# Mutating a minibinder against YkuV

The target is the thiol-disulfide oxidoreductase YkuV.

Target sequence: MKLRQPMPELTGEKAWLNGEVTREQLIGEKPTLIHFWSISCHLCKEAMPQVNEFRDKYQDQLNVVAVHMPRSEDDLDPGKIKETAAEHDITQPIFVDSDHALTDAFENEYVPAYYVFDKTGQLRHFQAGGSGMKMLEKRVNRVLAETE

Starting binder: MSSARLLRLSTYRARGELVYVALLEDRRSGRRYYVINYKGRFVFLPAEGDLSLEEVLRKVKRLFKIEELEEVSREVMSMEIEDGEDIFEEVIER

Modelled complex:
């Protein structure tokens, strides 16, 4: 996705875990963090405690949505997805993207990946890889400061 | 709090757009990693083993769907970077 591109519709899921959410519900009042992960992704799992802390710290100011992006057939097992999400305390809504509907709409090529949208649903920040969590927080805070 | 040293900045051109490739060293662990910027999008890649610049460029081309990269400049340096700082906004001129 390009910066300032609008958030895609959140459709084509195999399932939702931990509730479901629509693009319409995410837009208007709060920025949104959408992050891609996979049960086979060690970097995603290593970063997840920081994502969870960030989610909890900003829970009243920021929507957080996870997208499970399979990288192989072994990643498609619904039981493993649910179990791994629970093991890593991923309590936000999870779009199970087994058919790559959101993967293709976002043009996402890597996990972990992080997309920060402002309250109008425009992309403000993209990063991929496991080492950039402090940059992610600074960029979310920049967007939060603009919407207050 | 500090976190990294900027060791090298390479700039490439892809169809009239710039790709920045920075090599950093984490101050705490001494491990090296790459930070890439293309059109304001960031990628963090570990510099594990013998991961060469050539291998990084192949990953960047695949990730961003770039056919060709032309090196514009390469600068070796030693600059302290704060954790989370966007080195491409503050320290790089176009």
């Amino acid at each position: 996705m390009k910066l300032r591109q609008p958030m895609p519709e959140l459709t084509g899921e195999k399932a939702w875990l931990n509730g479901e959410v629509t693009r319409e519900q995410l837009i208007g009042e709060k920025p949104t963090l959408i992050h891609f992960w996979s049960i086979s992704c060690h970097l995603c799992k290593e970063a997840m405690p920081q994502v969870n802390e960030f989610r909890d710290k900003y829970q009243d100011q920021l929507n957080v949505v996870a997208v499970h992006m399979p990288r192989s057939e072994d990643d498609l097992d619904p039981g493993k997805i649910k179990e791994t999400a629970a093991e890593h305390d991923i309590t936000q809504p999870i779009f199970v993207d087994s058919d790559h509907a959101l993967t293709d709409a976002f043009e996402n090529e890597y996990v972990p990946a992080y997309y920060v949208f402002d309250k109008t649903g425009q992309l403000r920040h993209f990063q991929a890889g496991g080492s950039g969590m402090k940059m992610l927080e600074k960029r979310v805070n920049r967007v939060l400061a603009e919407t207050e | 709090m500090s976190s990294a040293r900027l060791l090298r900045l390479s700039t490439y051109r892809a169809r009239g757009e710039l790709v920045y490739v920075a090599l950093l060293e984490d101050r705490r662990s001494g491990r090296r990693y790459y930070v890439i910027n293309y059109k304001g999008r960031f990628v963090f890649l570990p510099a594990e083993g013998d991961l060469s610049l050539e291998e990084v460029l192949r990953k960047v081309k695949r990730l961003f769907k770039i056919e060709e990269l032309e090196e514009v400049s390469r600068e070796v340096m030693s600059m302290e970077i704060e954790d989370g700082e966007d080195i491409f906004e503050e320290v790089i001129e176009r």

Nothing here was measured: every structure and every effect on binding is a prediction.

1. The starting binder, as the initial baseline, received aspartate in place of Gly40 and leucine in place of Phe44. Loop residue Gly40 had grazed the target's Leu3 and Phe126, while strand residue Phe44 lay against its Gln127, Ser131, Gly132 and Met135 and made a backbone hydrogen bond to its Ala128. The variant was predicted to bind far worse and was dropped. It had no reliable docked structure, so a lost ring and a stiffer, charged loop are both possible causes.

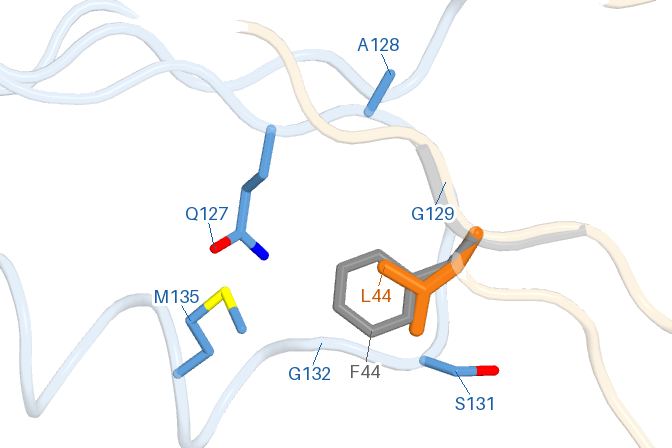
Leucine in place of Phe44, overlaid on the earlier pose near target Gln127, Ser131 and Met135, with the old side chain gray, the new one orange and the target blue. Dashes in these pictures mark polar contacts in a single prediction; a bond that most other predictions lack is treated as absent in the text.

2. Next came valine in place of the binder's Met1, which had no lasting target contact, and arginine in place of Glu85, a loop residue that brushed the target's Met135 and Lys138. With both present, the binder's modelled hold loosened, and the baseline stayed. Arg85 only skimmed Met135. A positive charge may be unwelcome beside this lysine- and arginine-rich target helix, though the mutations were not separated.

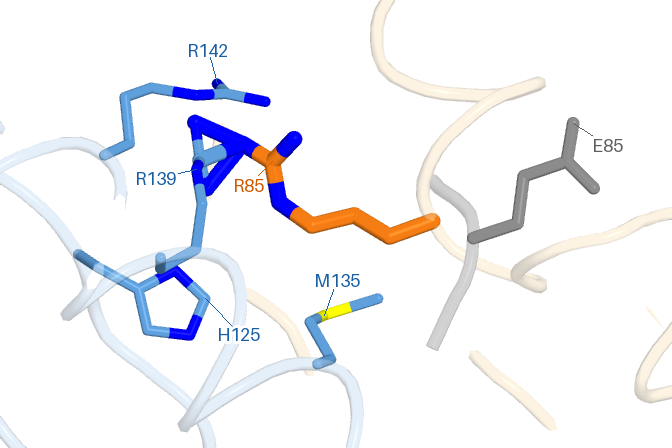
Arginine in place of Glu85, with target Met135, Arg139 and Arg142.

3. This variant put tyrosine in place of Phe42. That strand residue rested on the target's His125, Gln127, Met135 and Arg139, with backbone hydrogen bonds to its Phe126 and Ala128. With tyrosine, the binder appeared in the prediction to bind about as tightly, so phenylalanine stayed. Tyr42 preserved most contacts and hydrogen-bonded to Arg139, suggesting room for a hydroxyl but little reward for it.

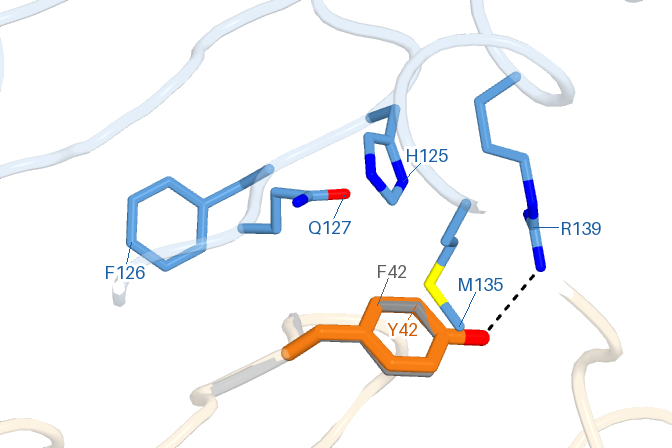
Tyrosine in place of Phe42, with target His125, Gln127, Met135 and Arg139.

4. The binder received isoleucine in place of Asp83 and tryptophan in place of Glu89. Loop residue Asp83 had formed a salt bridge with the target's Lys134 and a backbone hydrogen bond to its Lys138; helical Glu89 had paired with its Arg142. The variant was predicted to underperform the baseline and was set aside. Ile83 made no lasting contact, and Trp89 merely grazed target Arg139. Removing two acids from beside a basic helix probably cost electrostatic attraction.

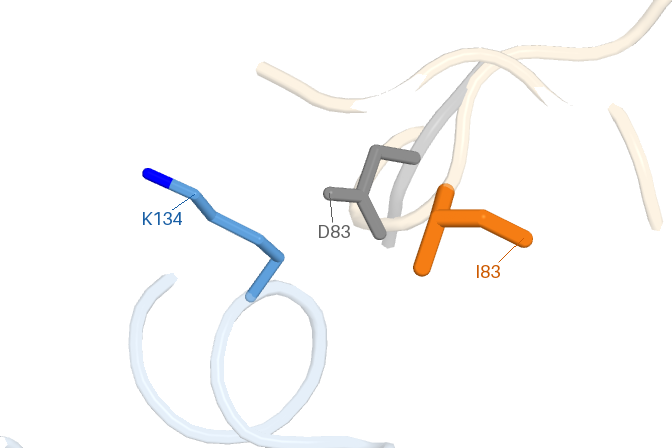
Isoleucine in place of Asp83, with target Lys134.

5. Methionine went in place of the binder's Phe42, whose ring spanned the target's His125, Gln127, Met135 and Arg139. The mutation weakened predicted binding and was not kept. Met42 retained the backbone hydrogen bonds but, of those four partners, only Met135. A flexible chain presumably covers this surface less well than a broad ring.

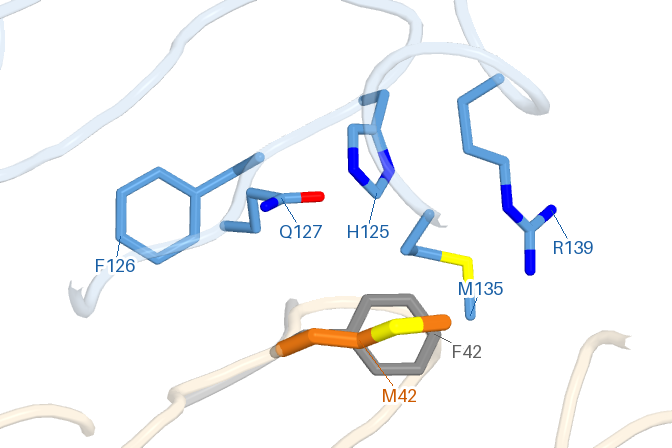
Methionine in place of Phe42, with target His125, Gln127, Met135 and Arg139.

6. Leucine went in place of both Met1, at the binder's tip, and Tyr33, on a strand. Neither had touched the target consistently. This variant was predicted to bind better and became the baseline. Leu33 settled against the target's Ser131, and Leu1 brushed its Ser131 and Lys134. Elsewhere, binder Arg41, Leu45 and Leu63 gained contacts with target Met1, Tyr110 and Phe126, respectively. The binder may have seated more snugly, but neither leucine can be credited alone.

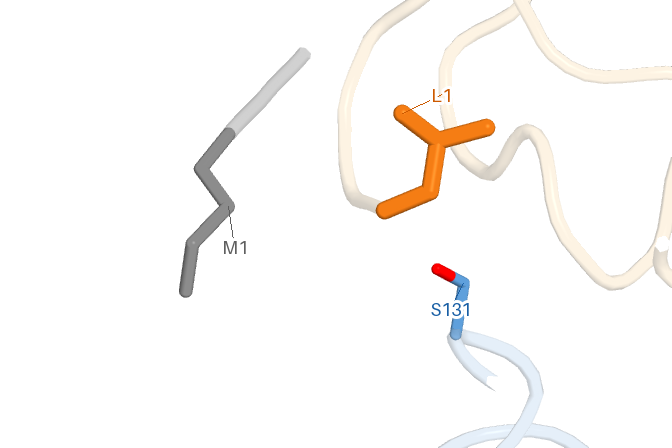
Leucine in place of Met1 near target Ser131, with the old binder overlaid on the new pose.

7. Leucine was then tried in place of both Phe42 and Glu89. The binder's ring lay on target His125, Gln127 and Met135, and its glutamate now paired with target Arg139 and Arg142. Given both mutations, the computed hold loosened sharply, and they were discarded. Leu42 kept the same partners, whereas Leu89 lost touch with the target. The missing charge may have mattered, as may the smaller surface at position 42.

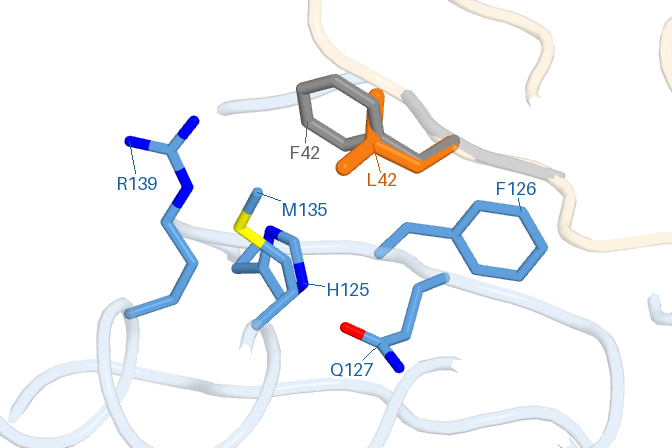
Leucine in place of Phe42, with target His125, Gln127 and Met135.

8. This variant had serine in place of Leu1, which skimmed the target's Ser131 and Lys134, and tyrosine in place of Lys65, a loop residue that touched the target's Glu107 and formed a salt bridge with its Glu109. In the model it appeared to bind much less tightly, so the baseline stood. Ser1 grazed only Lys134. Tyr65 lay against both glutamates and hydrogen-bonded to Glu109, probably a poor substitute for a positive charge, though serine may share the blame.

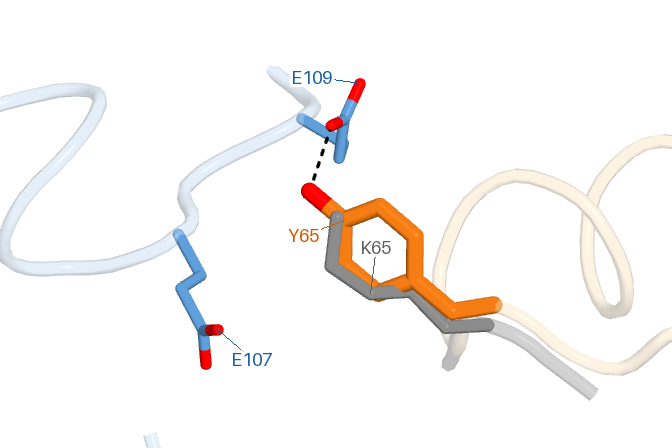
Tyrosine in place of Lys65, with target Glu107 and Glu109.

9. The binder took arginine in place of Lys65 and aspartate in place of Glu89, residues that paired with the target's Glu109 and with its Arg139 and Arg142, respectively. It roughly matched the baseline in predicted binding and was not adopted. Arg65 formed salt bridges with both target Glu107 and Glu109, while the shorter Asp89 barely reached Arg139. A gain may have offset a loss, or keeping each charge may have been enough.

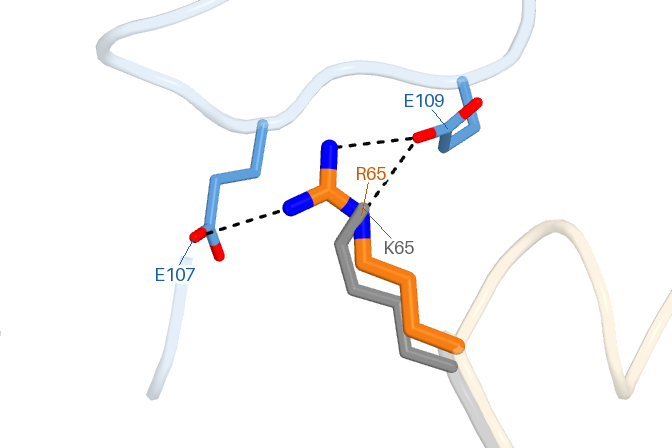
Arginine in place of Lys65, with target Glu107 and Glu109.

10. Histidine went in place of Phe44, which covered the target's Gln127, Ser131, Gly132 and Met135, and leucine in place of Glu85, which now hydrogen-bonded to the backbone of target Lys134 and Met135. The pair greatly weakened predicted binding and was rejected. No dependable pose emerged. A more polar ring may fit poorly, and leucine's side chain cannot accept hydrogen bonds, but neither explanation was isolated.

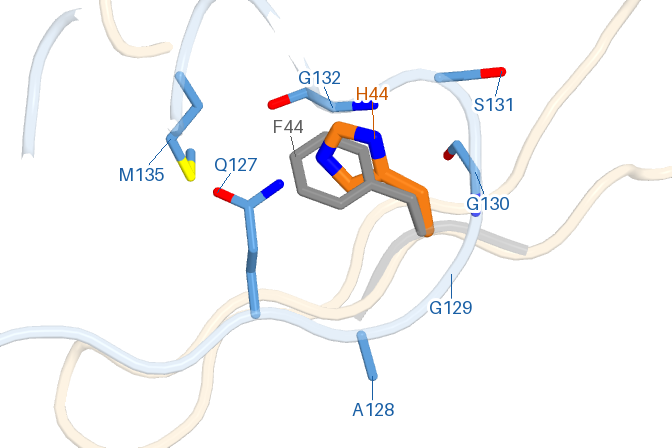
Histidine in place of Phe44, overlaid on the earlier pose near target Gln127, Ser131, Gly132 and Met135.

11. This variant combined tryptophan in place of Arg41 with tyrosine in place of Phe42. Strand residue Arg41 had hydrogen-bonded to the backbone of the target's Met1 and leaned on its Leu3 and Phe126; Phe42 lay on its His125, Gln127 and Met135. The variant was predicted to bind far worse and was dropped. Trp41 touched target Met1, Lys2, Leu123 and Phe126 but lost the hydrogen bond, while Tyr42 again bonded to Arg139. Since tyrosine alone had been neutral in an earlier baseline, the bulky tryptophan is the likelier cause.

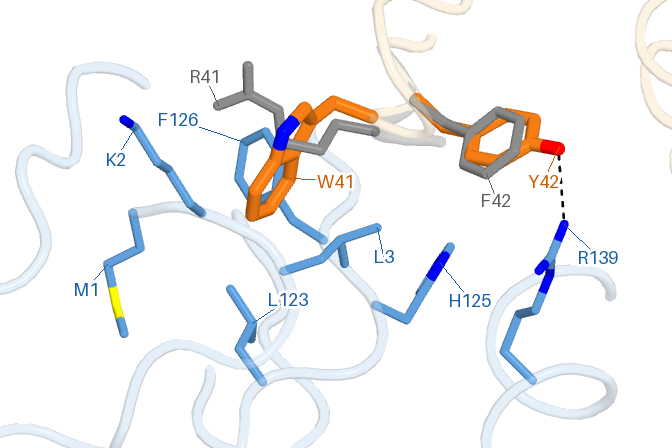
Tryptophan in place of Arg41 and tyrosine in place of Phe42, with target Met1, Lys2, Leu123, Phe126 and Arg139.

12. Glutamate went in place of the binder's Lys65, which sat by the target's Glu107 and paired with its Glu109. With this mutation the predicted hold loosened greatly, so lysine remained. Glu65 put a negative charge beside Glu109, and binder Leu45 and Leu63 both lost contact with target Tyr110. Repulsion probably pushed this side of the interface apart.

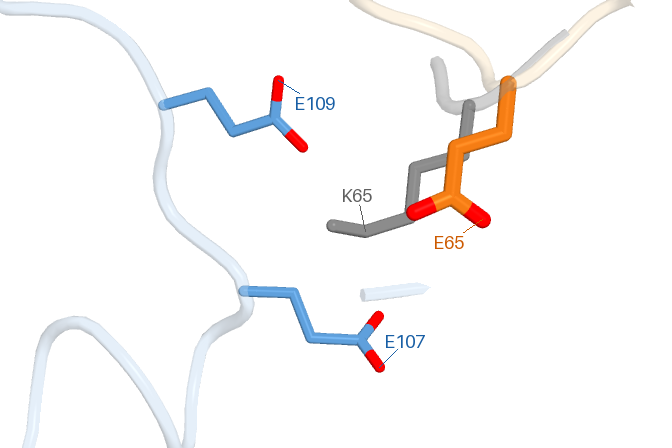
Glutamate in place of Lys65, with target Glu107 and Glu109.

13. Isoleucine was tried in place of Leu63, a binder helix residue resting on the target's Tyr110 and Phe126. The binder appeared to bind more tightly in the prediction, and the mutation was carried forward. Ile63 kept both aromatic partners, while binder Arg62 and Lys65 gained close contact with target Glu109. Its different branching may have let the helix settle better.

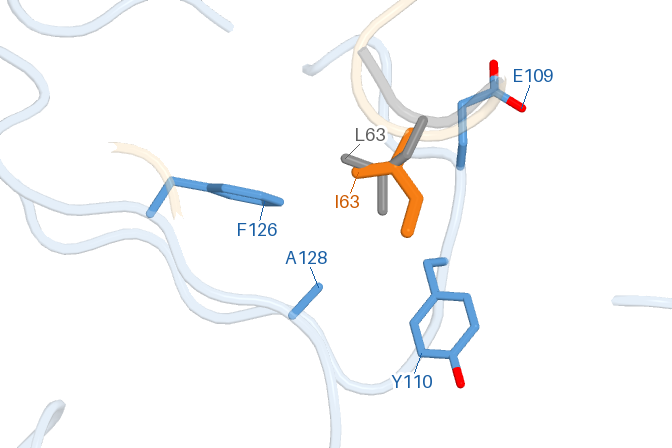
Isoleucine in place of Leu63, with target Glu109, Tyr110 and Phe126.

14. Next came glutamate in place of Lys39, a loop residue grazing the target's Leu3, and isoleucine in place of Lys59, a helix residue grazing its Tyr110. The variant was predicted to outbind the baseline and replaced it. Glu39 still only brushed Leu3, but Ile59 sat firmly against Tyr110. Hydrophobic cover for that ring is a plausible reason, although the charge changes could also have helped.

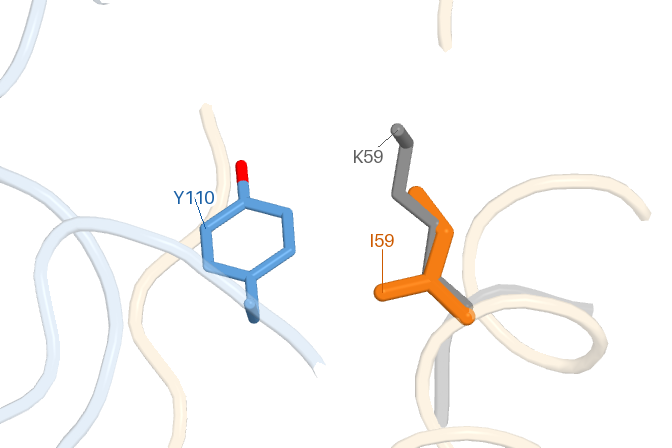
Isoleucine in place of Lys59, with target Tyr110.

15. The binder received phenylalanine in place of Arg41, which contacted the target's Met1, Leu3 and Phe126, and histidine in place of Phe42, which lay on its His125, Gln127, Met135 and Arg139. Together they weakened predicted binding and were not kept. Phe41 touched more target residues but lost the hydrogen bond to Met1. His42 kept its backbone bonds, yet its side chain rested only on Met135. Either loss could explain the result.

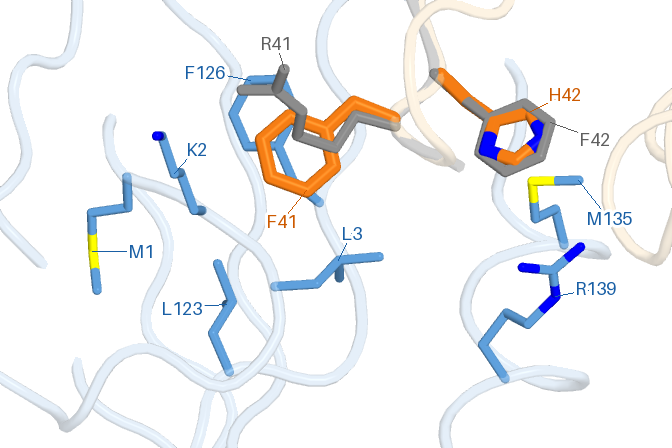
Phenylalanine in place of Arg41 and histidine in place of Phe42, with target Met1, Leu3, Phe126 and Met135.

16. Tyrosine in place of Phe42, the ring over target His125, Gln127, Met135 and Arg139, was paired with proline in place of Val76, a strand residue with no lasting target contact. The variant was predicted to bind about as well, leaving the baseline in place. Tyr42 hydrogen-bonded to Arg139 but let go of His125, and Pro76 stayed off the interface. Again the hydroxyl seemed to buy little.

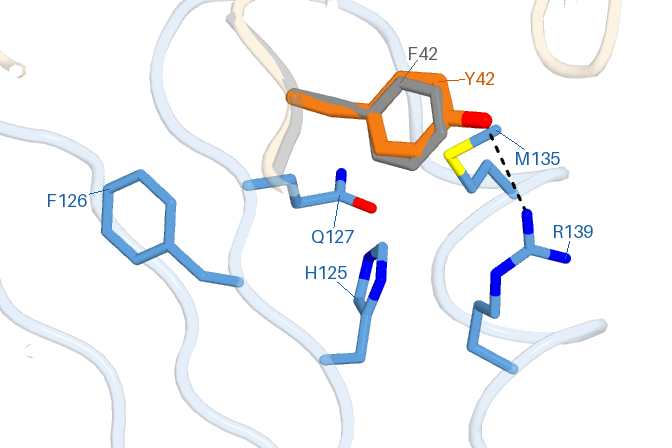
Tyrosine in place of Phe42, with target His125, Gln127, Met135 and Arg139.

17. Alanine went in place of Val43, a binder strand residue that lightly touched the target's Ala128. With alanine, the binder's grip was expected to hold about steady, and valine stayed. Ala43 made the same glancing contact, suggesting that this side chain contributes little.

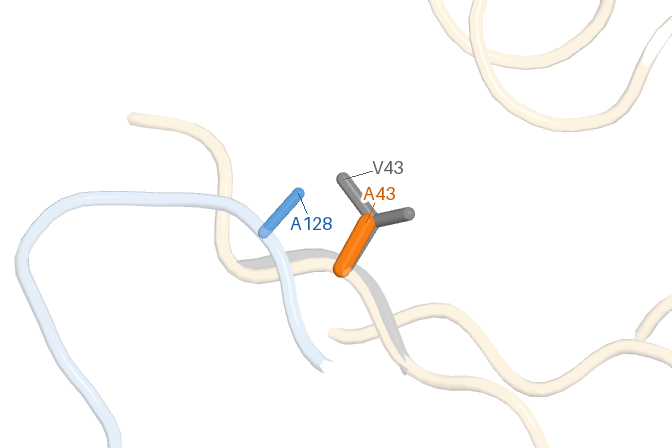
Alanine in place of Val43, with target Ala128.

The best design was variant 14, carrying Leu1, Leu33, Glu39, Ile59 and Ile63. It had a confidently modelled interface and was predicted to bind far better than the starting binder.

Final binder: LSSARLLRLSTYRARGELVYVALLEDRRSGRRLYVINYEGRFVFLPAEGDLSLEEVLRIVKRIFKIEELEEVSREVMSMEIEDGEDIFEEVIER

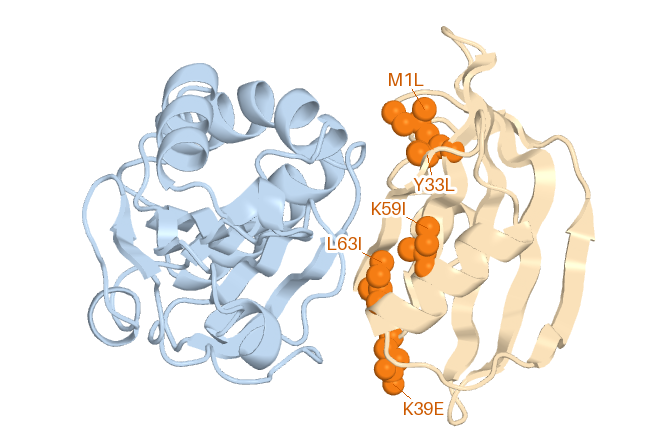
The whole final complex, with the target pale blue, the binder pale orange and side chains that differ from the start as orange spheres.

Against YkuV, the predictions favor a binder strand that pairs backbone to backbone with the target's Phe126 and Ala128 and lays large rings over its Gln127 and Met135. Binder position 42 suits phenylalanine or tyrosine, and methionine there lost ground. Phe44, and Arg41 with its hydrogen bond to target Met1, look worth keeping, although they were only replaced alongside other mutations.

Around the target's Tyr110 and Phe126, the predictions favor branched hydrophobic side chains: isoleucine at binder position 63 and probably at 59. Leucines at binder positions 1 and 33, near target Ser131, helped as a pair.

They also favor complementary charges, with lysine or perhaps arginine at binder position 65 facing target Glu109, and acids at positions 83, 85, 86 and 89 along the target helix bearing Lys134, Lys138, Arg139 and Arg142. They argue against a negative charge at 65 and, less directly, against stripping those acids or trading Arg41 for an aromatic ring, even one that touches more of the target.